# Mutating a nanobody against a Deinococcus DUF4258 protein

The target was a DUF4258 domain-containing protein from Deinococcus.

Target sequence: MNAAFDFTTEAVLDWEIEQIHRALDQGQLLFSRHALNELFNDALTEDEALDAISFYDHVSKDFPNNEQGRAAGINFEQTVERGTLRVKVGWRGNYLVITSMIL

Starting nanobody: QVQLQESGGGLVQPGGSLRLSCAASGFVSNIAISGWFRQAPGKEREFVAASTSSGSRTNYADSVKGRFTISTDNAKNTVYLQMNSLNSGDTAVYYCAANTRAAPGARLADKWDYWGQGTQVTVSS

The target's site combined acidic helix residues (Asp25, Asp47, Asp51) with aromatic loop residues (Phe55, Tyr56). The binder's CDR2 met the acids, and all three CDRs touched target Phe55. Numbering is sequential along each chain, without an antibody scheme. All structures and binding changes described here were computed, not measured.

## Variant 1

The mutation p.Asn59Phe replaced a CDR2 residue resting against target Phe55. Predicted binding was reduced, so the starting design was kept. No reliable pose emerged; a ring may have been too bulky here.

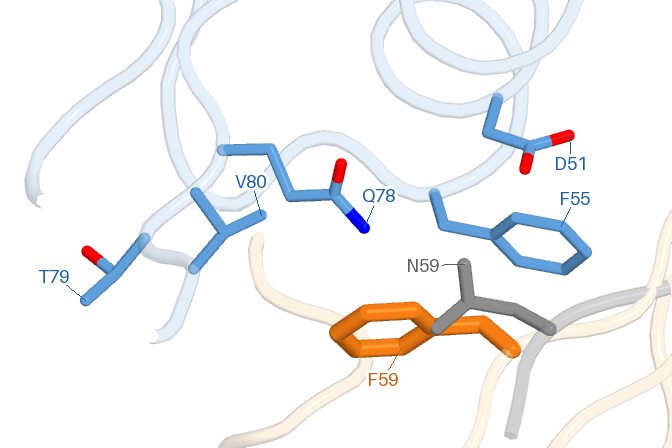
The p.Asn59Phe mutation, old side chain gray and new orange, with target Asp51, Phe55 and Gln78 in blue. Throughout, dashed lines are the polar contacts of just the one model drawn; a bond that most other predictions lack is treated as absent in the text.

## Variant 2

In p.Thr52Arg + p.Ala102His + p.Asp110Glu, CDR2's Thr52 had touched target Phe55. In CDR3, Ala102's backbone had hydrogen-bonded to target Tyr56, while Asp110 had no lasting contact.

The variant was predicted to bind better and became the best design so far. Arg52 hydrogen-bonded to target His21 and formed a salt bridge with target Asp25. His102 grazed target Asp14 and Ile17, and Glu110 remained unengaged. Arginine's reach and charge offered a likely explanation, although the mutations were not separated.

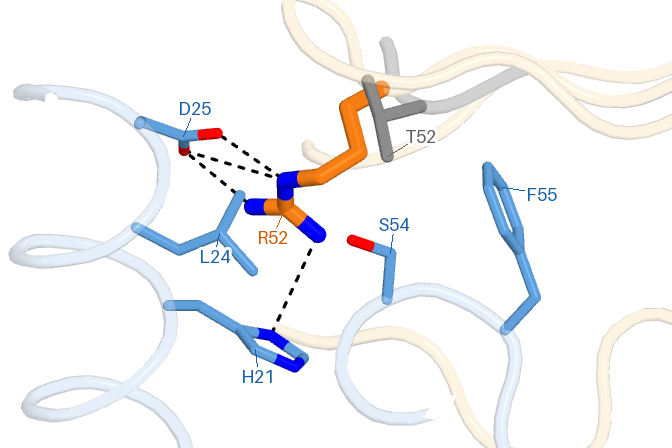
The p.Thr52Arg mutation with target His21, Asp25 and Phe55.

## Variant 3

The combination p.Arg52Thr + p.Ser56Tyr + p.Arg57Ala altered CDR2. Arg52 and Ser56 had both engaged target Asp25, while Arg57 had formed salt bridges with target Asp47 and Asp51.

It was predicted to bind far worse than variant 2 and could not be placed reliably. Removing positive charges from an acidic interface probably contributed.

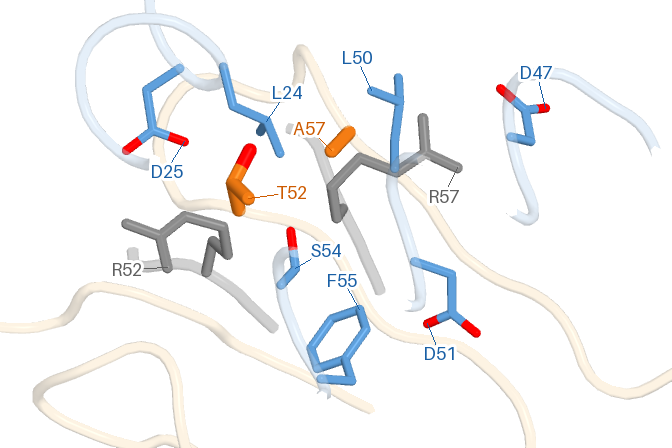
The p.Arg57Ala and p.Arg52Thr mutations with target Asp25, Asp47 and Asp51.

## Variant 4

Next came p.Arg57Tyr + p.His102Ala + p.Ala103Ile. Besides pairing with acids, Arg57 had lain against target Leu24, Leu50 and Phe55. In CDR3, His102 had brushed target Asp14 and Ile17, and Ala103 target Tyr56.

Predicted binding fell far below variant 2's, without a dependable pose. Tyrosine can pack against leucines but cannot replace a salt bridge, which may explain part of the loss.

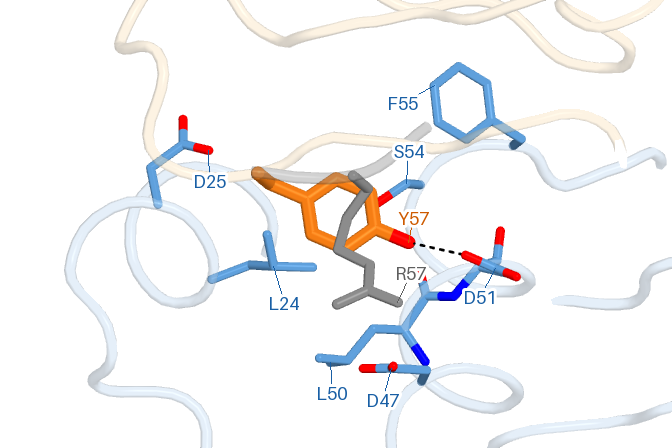
The p.Arg57Tyr mutation with target Leu24, Asp47, Leu50 and Asp51.

## Variant 5

In p.Ser51Pro + p.Arg57Asn + p.Pro104Ile, CDR2's Ser51 had no stable partner, Arg57 had held target Asp47 and Asp51, and CDR3's Pro104 had skimmed target Tyr56.

The set was computed to be strongly unfavorable relative to variant 2. Its placement was uncertain. Asparagine lacks arginine's length and charge, and adding or removing prolines could also have reshaped the loops.

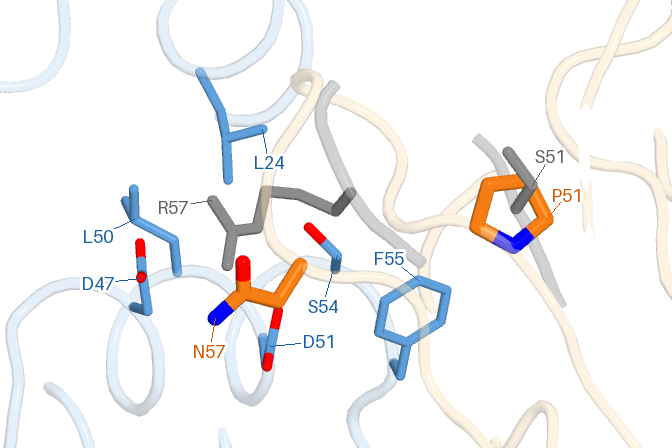
The p.Arg57Asn and p.Ser51Pro mutations, laid onto the earlier design's pose, with target Asp47 and Asp51.

## Variant 6

With p.Thr58Ser, a methyl group was removed from a CDR2 residue lightly touching target Asp51 and Phe55. Predicted binding was essentially unchanged, and variant 2 was kept. Serine made the same faint contacts, suggesting that the methyl mattered little.

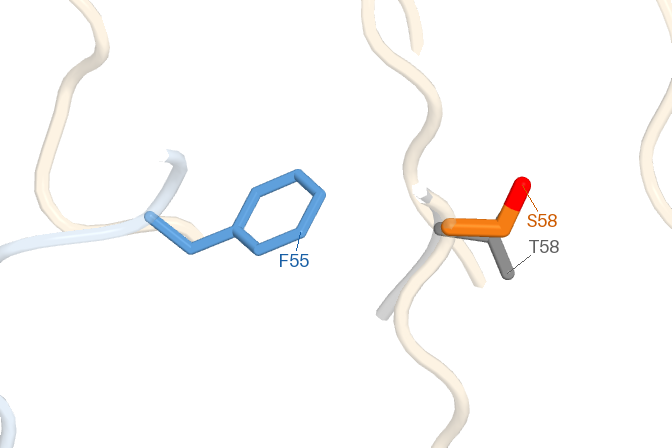
The p.Thr58Ser mutation beside target Phe55.

## Variant 7

The set p.Arg52Ser + p.Ala103Gly + p.Gly105Ala replaced the arginine engaging target His21 and Asp25, plus two CDR3 residues grazing target Tyr56.

It was predicted to bind much more weakly than variant 2, and no convincing complex emerged. Serine probably could not span arginine's partners, while relocating a glycine may have changed CDR3's flexibility.

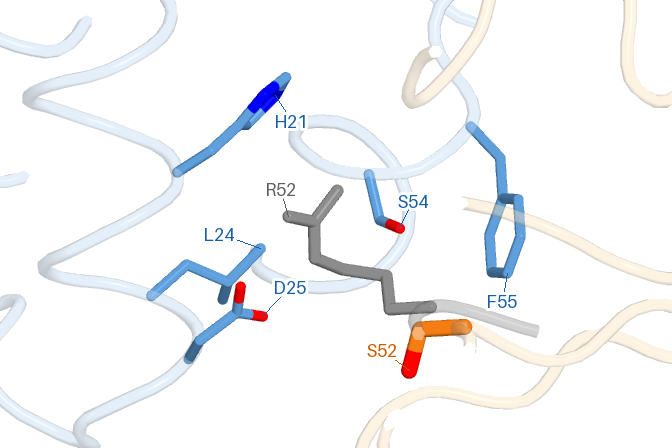
The p.Arg52Ser mutation with target His21 and Asp25.

## Variant 8

The single mutation p.Asn99Arg changed a CDR3 residue without persistent target contacts. On variant 2, it was predicted to be strongly deleterious. There was no trustworthy pose, and the contacts did not explain the loss.

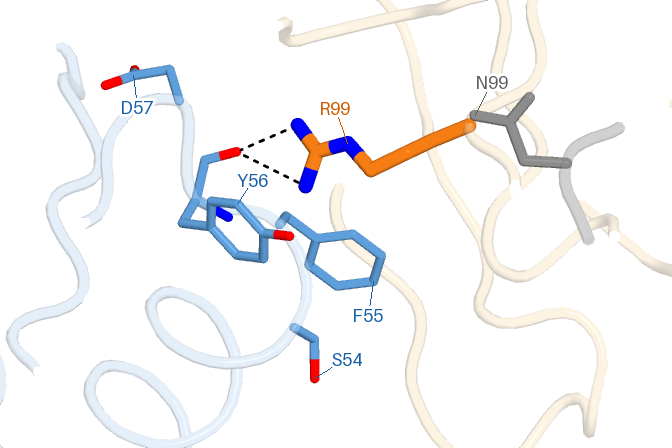
The p.Asn99Arg mutation with target Phe55, Tyr56 and Asp57.

## Variant 9

In p.Arg52Thr + p.His102Gly + p.Ala109Ser, Arg52 had bonded to target His21 and Asp25, His102 had brushed target Asp14 and Ile17, and CDR3's Ala109 had no regular partner.

Compared with variant 2, predicted binding was sharply reduced. The pose was unresolved, but losing Arg52 was again a plausible contributor.

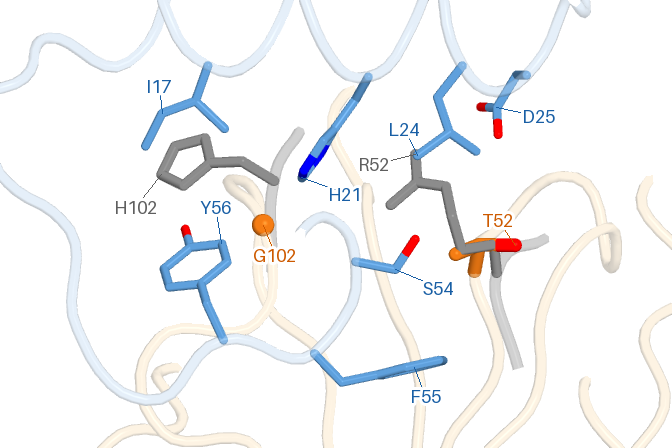
The p.Arg52Thr and p.His102Gly mutations with target Ile17, His21 and Asp25.

## Variant 10

The mutation p.Arg52Lys exchanged one positive side chain for another at the position contacting target His21, Asp25 and Ser54. It was predicted to bind worse than variant 2.

Lysine kept only the salt bridge. Binder Ser54 also let go of target Asp25, and binder Arg57 stopped packing against target Asp47. Charge alone seemed insufficient: arginine's flat guanidinium group probably supplied useful packing and hydrogen bonding too.

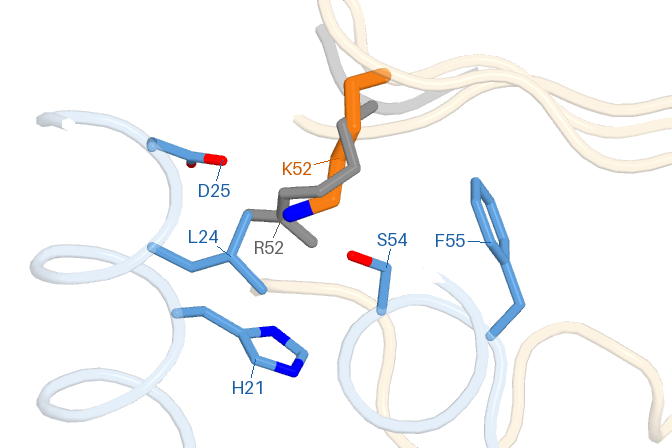
The p.Arg52Lys mutation with target His21, Asp25 and Ser54.

## Variant 11

Before p.Asn59Arg + p.Pro104Tyr + p.Arg107His, Asn59 had rested on target Phe55, while CDR3's Pro104 and Arg107 had grazed target Tyr56 and Gln78, respectively.

The combination was computed to be unfavorable against variant 2. Arg59 still met target Phe55, Tyr104 packed against target Tyr56, and His107 brushed target Asp57. These contacts offered no clear explanation.

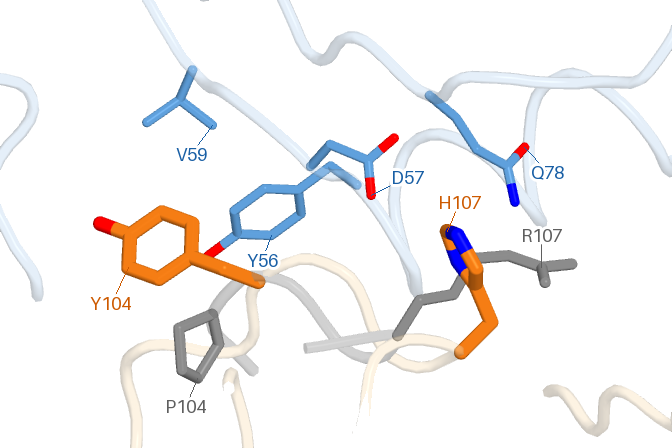
The p.Pro104Tyr and p.Arg107His mutations with target Tyr56, Asp57 and Gln78.

## Variant 12

The mutations p.Arg57Pro + p.Asn59Phe + p.Arg107Asn replaced, in order, the partner of target Asp47 and Asp51, a neighbor of target Phe55, and a faint contact with target Gln78.

Predicted binding was far weaker than variant 2's, with no credible pose. Proline removed a charge and may have distorted CDR2, and p.Asn59Phe had already been unfavorable alone.

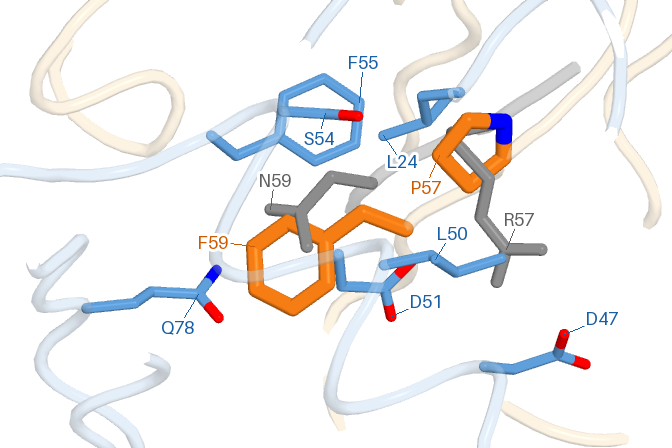
The p.Arg57Pro and p.Asn59Phe mutations with target Asp47, Asp51 and Phe55.

## Variant 13

In CDR1, p.Ala32Lys replaced a residue with no sustained target contact. The variant was predicted to bind much more tightly than variant 2 and became the best design so far.

Lys32 formed a salt bridge with target Glu18, and binder His102 now packed against and hydrogen-bonded to that glutamate. The long, positive side chain apparently recruited an acid beyond alanine's reach.

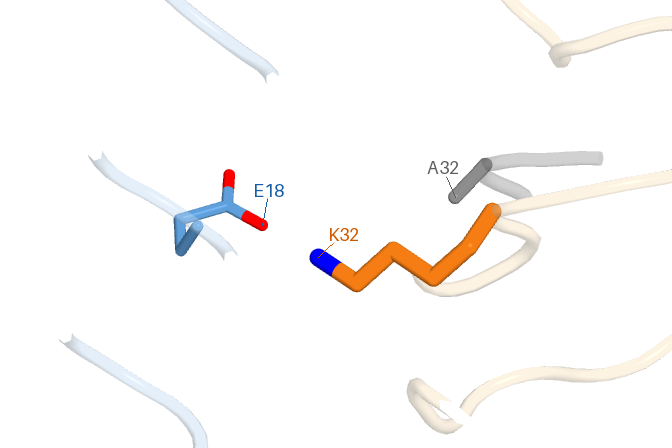
The p.Ala32Lys mutation with target Glu18.

## Variant 14

The set p.Pro104Gln + p.Ala106Trp + p.Arg107Leu altered CDR3. Pro104 had by now nestled against target Tyr56 and Asp57, Ala106 had touched target Phe55, and Arg107 had skimmed target Gln78.

It was predicted to be strongly deleterious relative to variant 13. No reliable complex emerged; tryptophan may have crowded target Phe55, or losing proline may have loosened the loop.

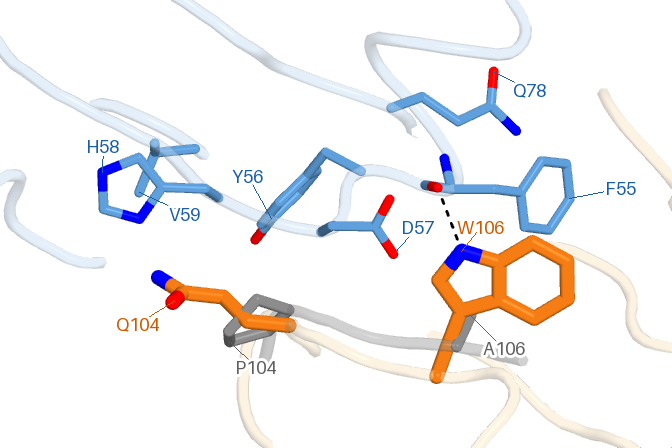
The p.Pro104Gln and p.Ala106Trp mutations with target Phe55, Tyr56 and Asp57.

## Variant 15

In p.Asn59Val + p.Asn99Arg + p.Ala106Val, Asn59 and Ala106 had both touched target Phe55, while Asn99 had no steady partner. Predicted binding was improved over variant 13, making this the best design so far.

Both valines packed against target Phe55, and binder Ala103 gained a backbone hydrogen bond to target Tyr56, although binder Ala50 and Ser56 lost packing contacts. Compact hydrophobic groups plausibly suited the ring. Arg99 stayed unengaged; given variant 8, its effect may have depended on the surrounding mutations.

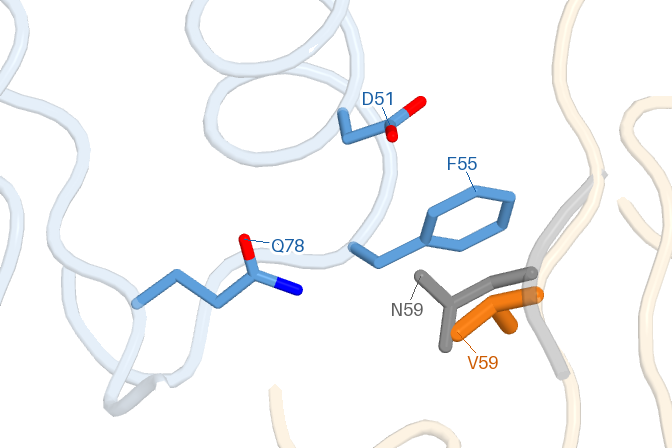
The p.Asn59Val mutation with target Asp51, Phe55 and Gln78.

## Variant 16

Before p.Thr58Ser + p.Ala103Val + p.Arg107Lys, Thr58 had grazed target Asp51 and Phe55, Ala103's backbone had bonded to target Tyr56, and Arg107 had no lasting contact.

The variant was predicted to bind far worse than variant 15. Ser58 kept its light contacts, but Val103 and Lys107 were unengaged. Binder His102 lost target Glu18, and binder Pro104 stopped packing against target Tyr56. Since p.Thr58Ser had earlier appeared neutral, the CDR3 mutations were the likelier cause.

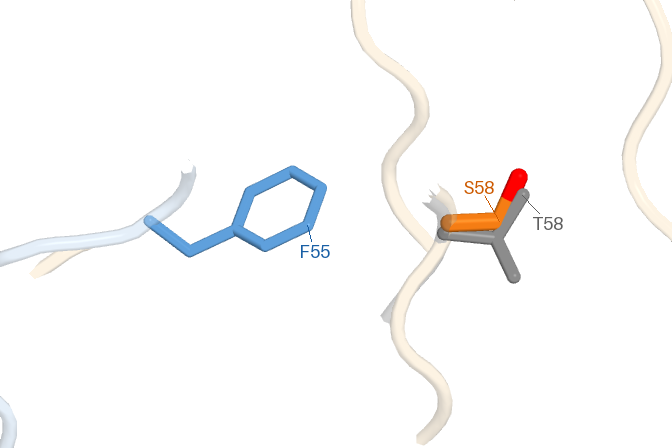
The p.Thr58Ser mutation with target Phe55.

## What this target wants from a binder

Variant 15 was the best overall, predicted to bind far better than the start. It carried p.Ala32Lys + p.Thr52Arg + p.Asn59Val + p.Asn99Arg + p.Ala102His + p.Ala106Val + p.Asp110Glu.

Final nanobody: QVQLQESGGGLVQPGGSLRLSCAASGFVSNIKISGWFRQAPGKEREFVAASRSSGSRTVYADSVKGRFTISTDNAKNTVYLQMNSLNSGDTAVYYCAARTRHAPGVRLAEKWDYWGQGTQVTVSS

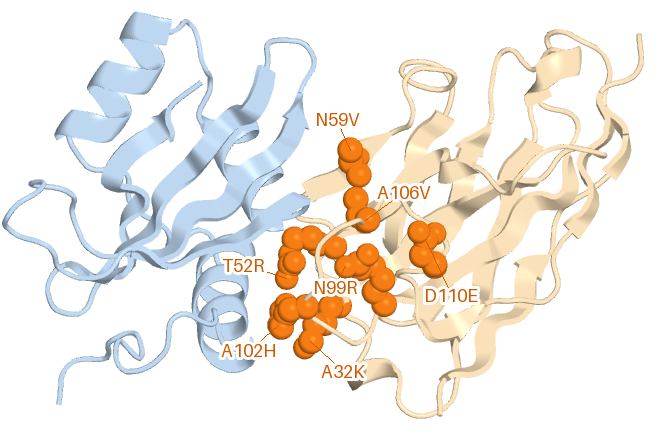
The final complex, target pale blue and binder pale orange, with side chains differing from the start as orange spheres.

The predictions favored long, positive binder side chains facing the acidic helices: Lys32 for target Glu18, Arg52 for target Asp25 and His21, and Arg57 for target Asp47 and Asp51. Binder Ser54, Ser56 and His102 added hydrogen bonds. Around target Phe55, the favored design used the binder's aliphatic Ile33, Val59 and Val106, while its Ala103 and Pro104 met target Tyr56.

The predictions argued against replacing binder Arg52, even with lysine, or putting phenylalanine at position 59. Replacing binder Arg57, Ala103 or Pro104, or introducing Trp106, was also disfavored, although those mutations appeared only in combinations.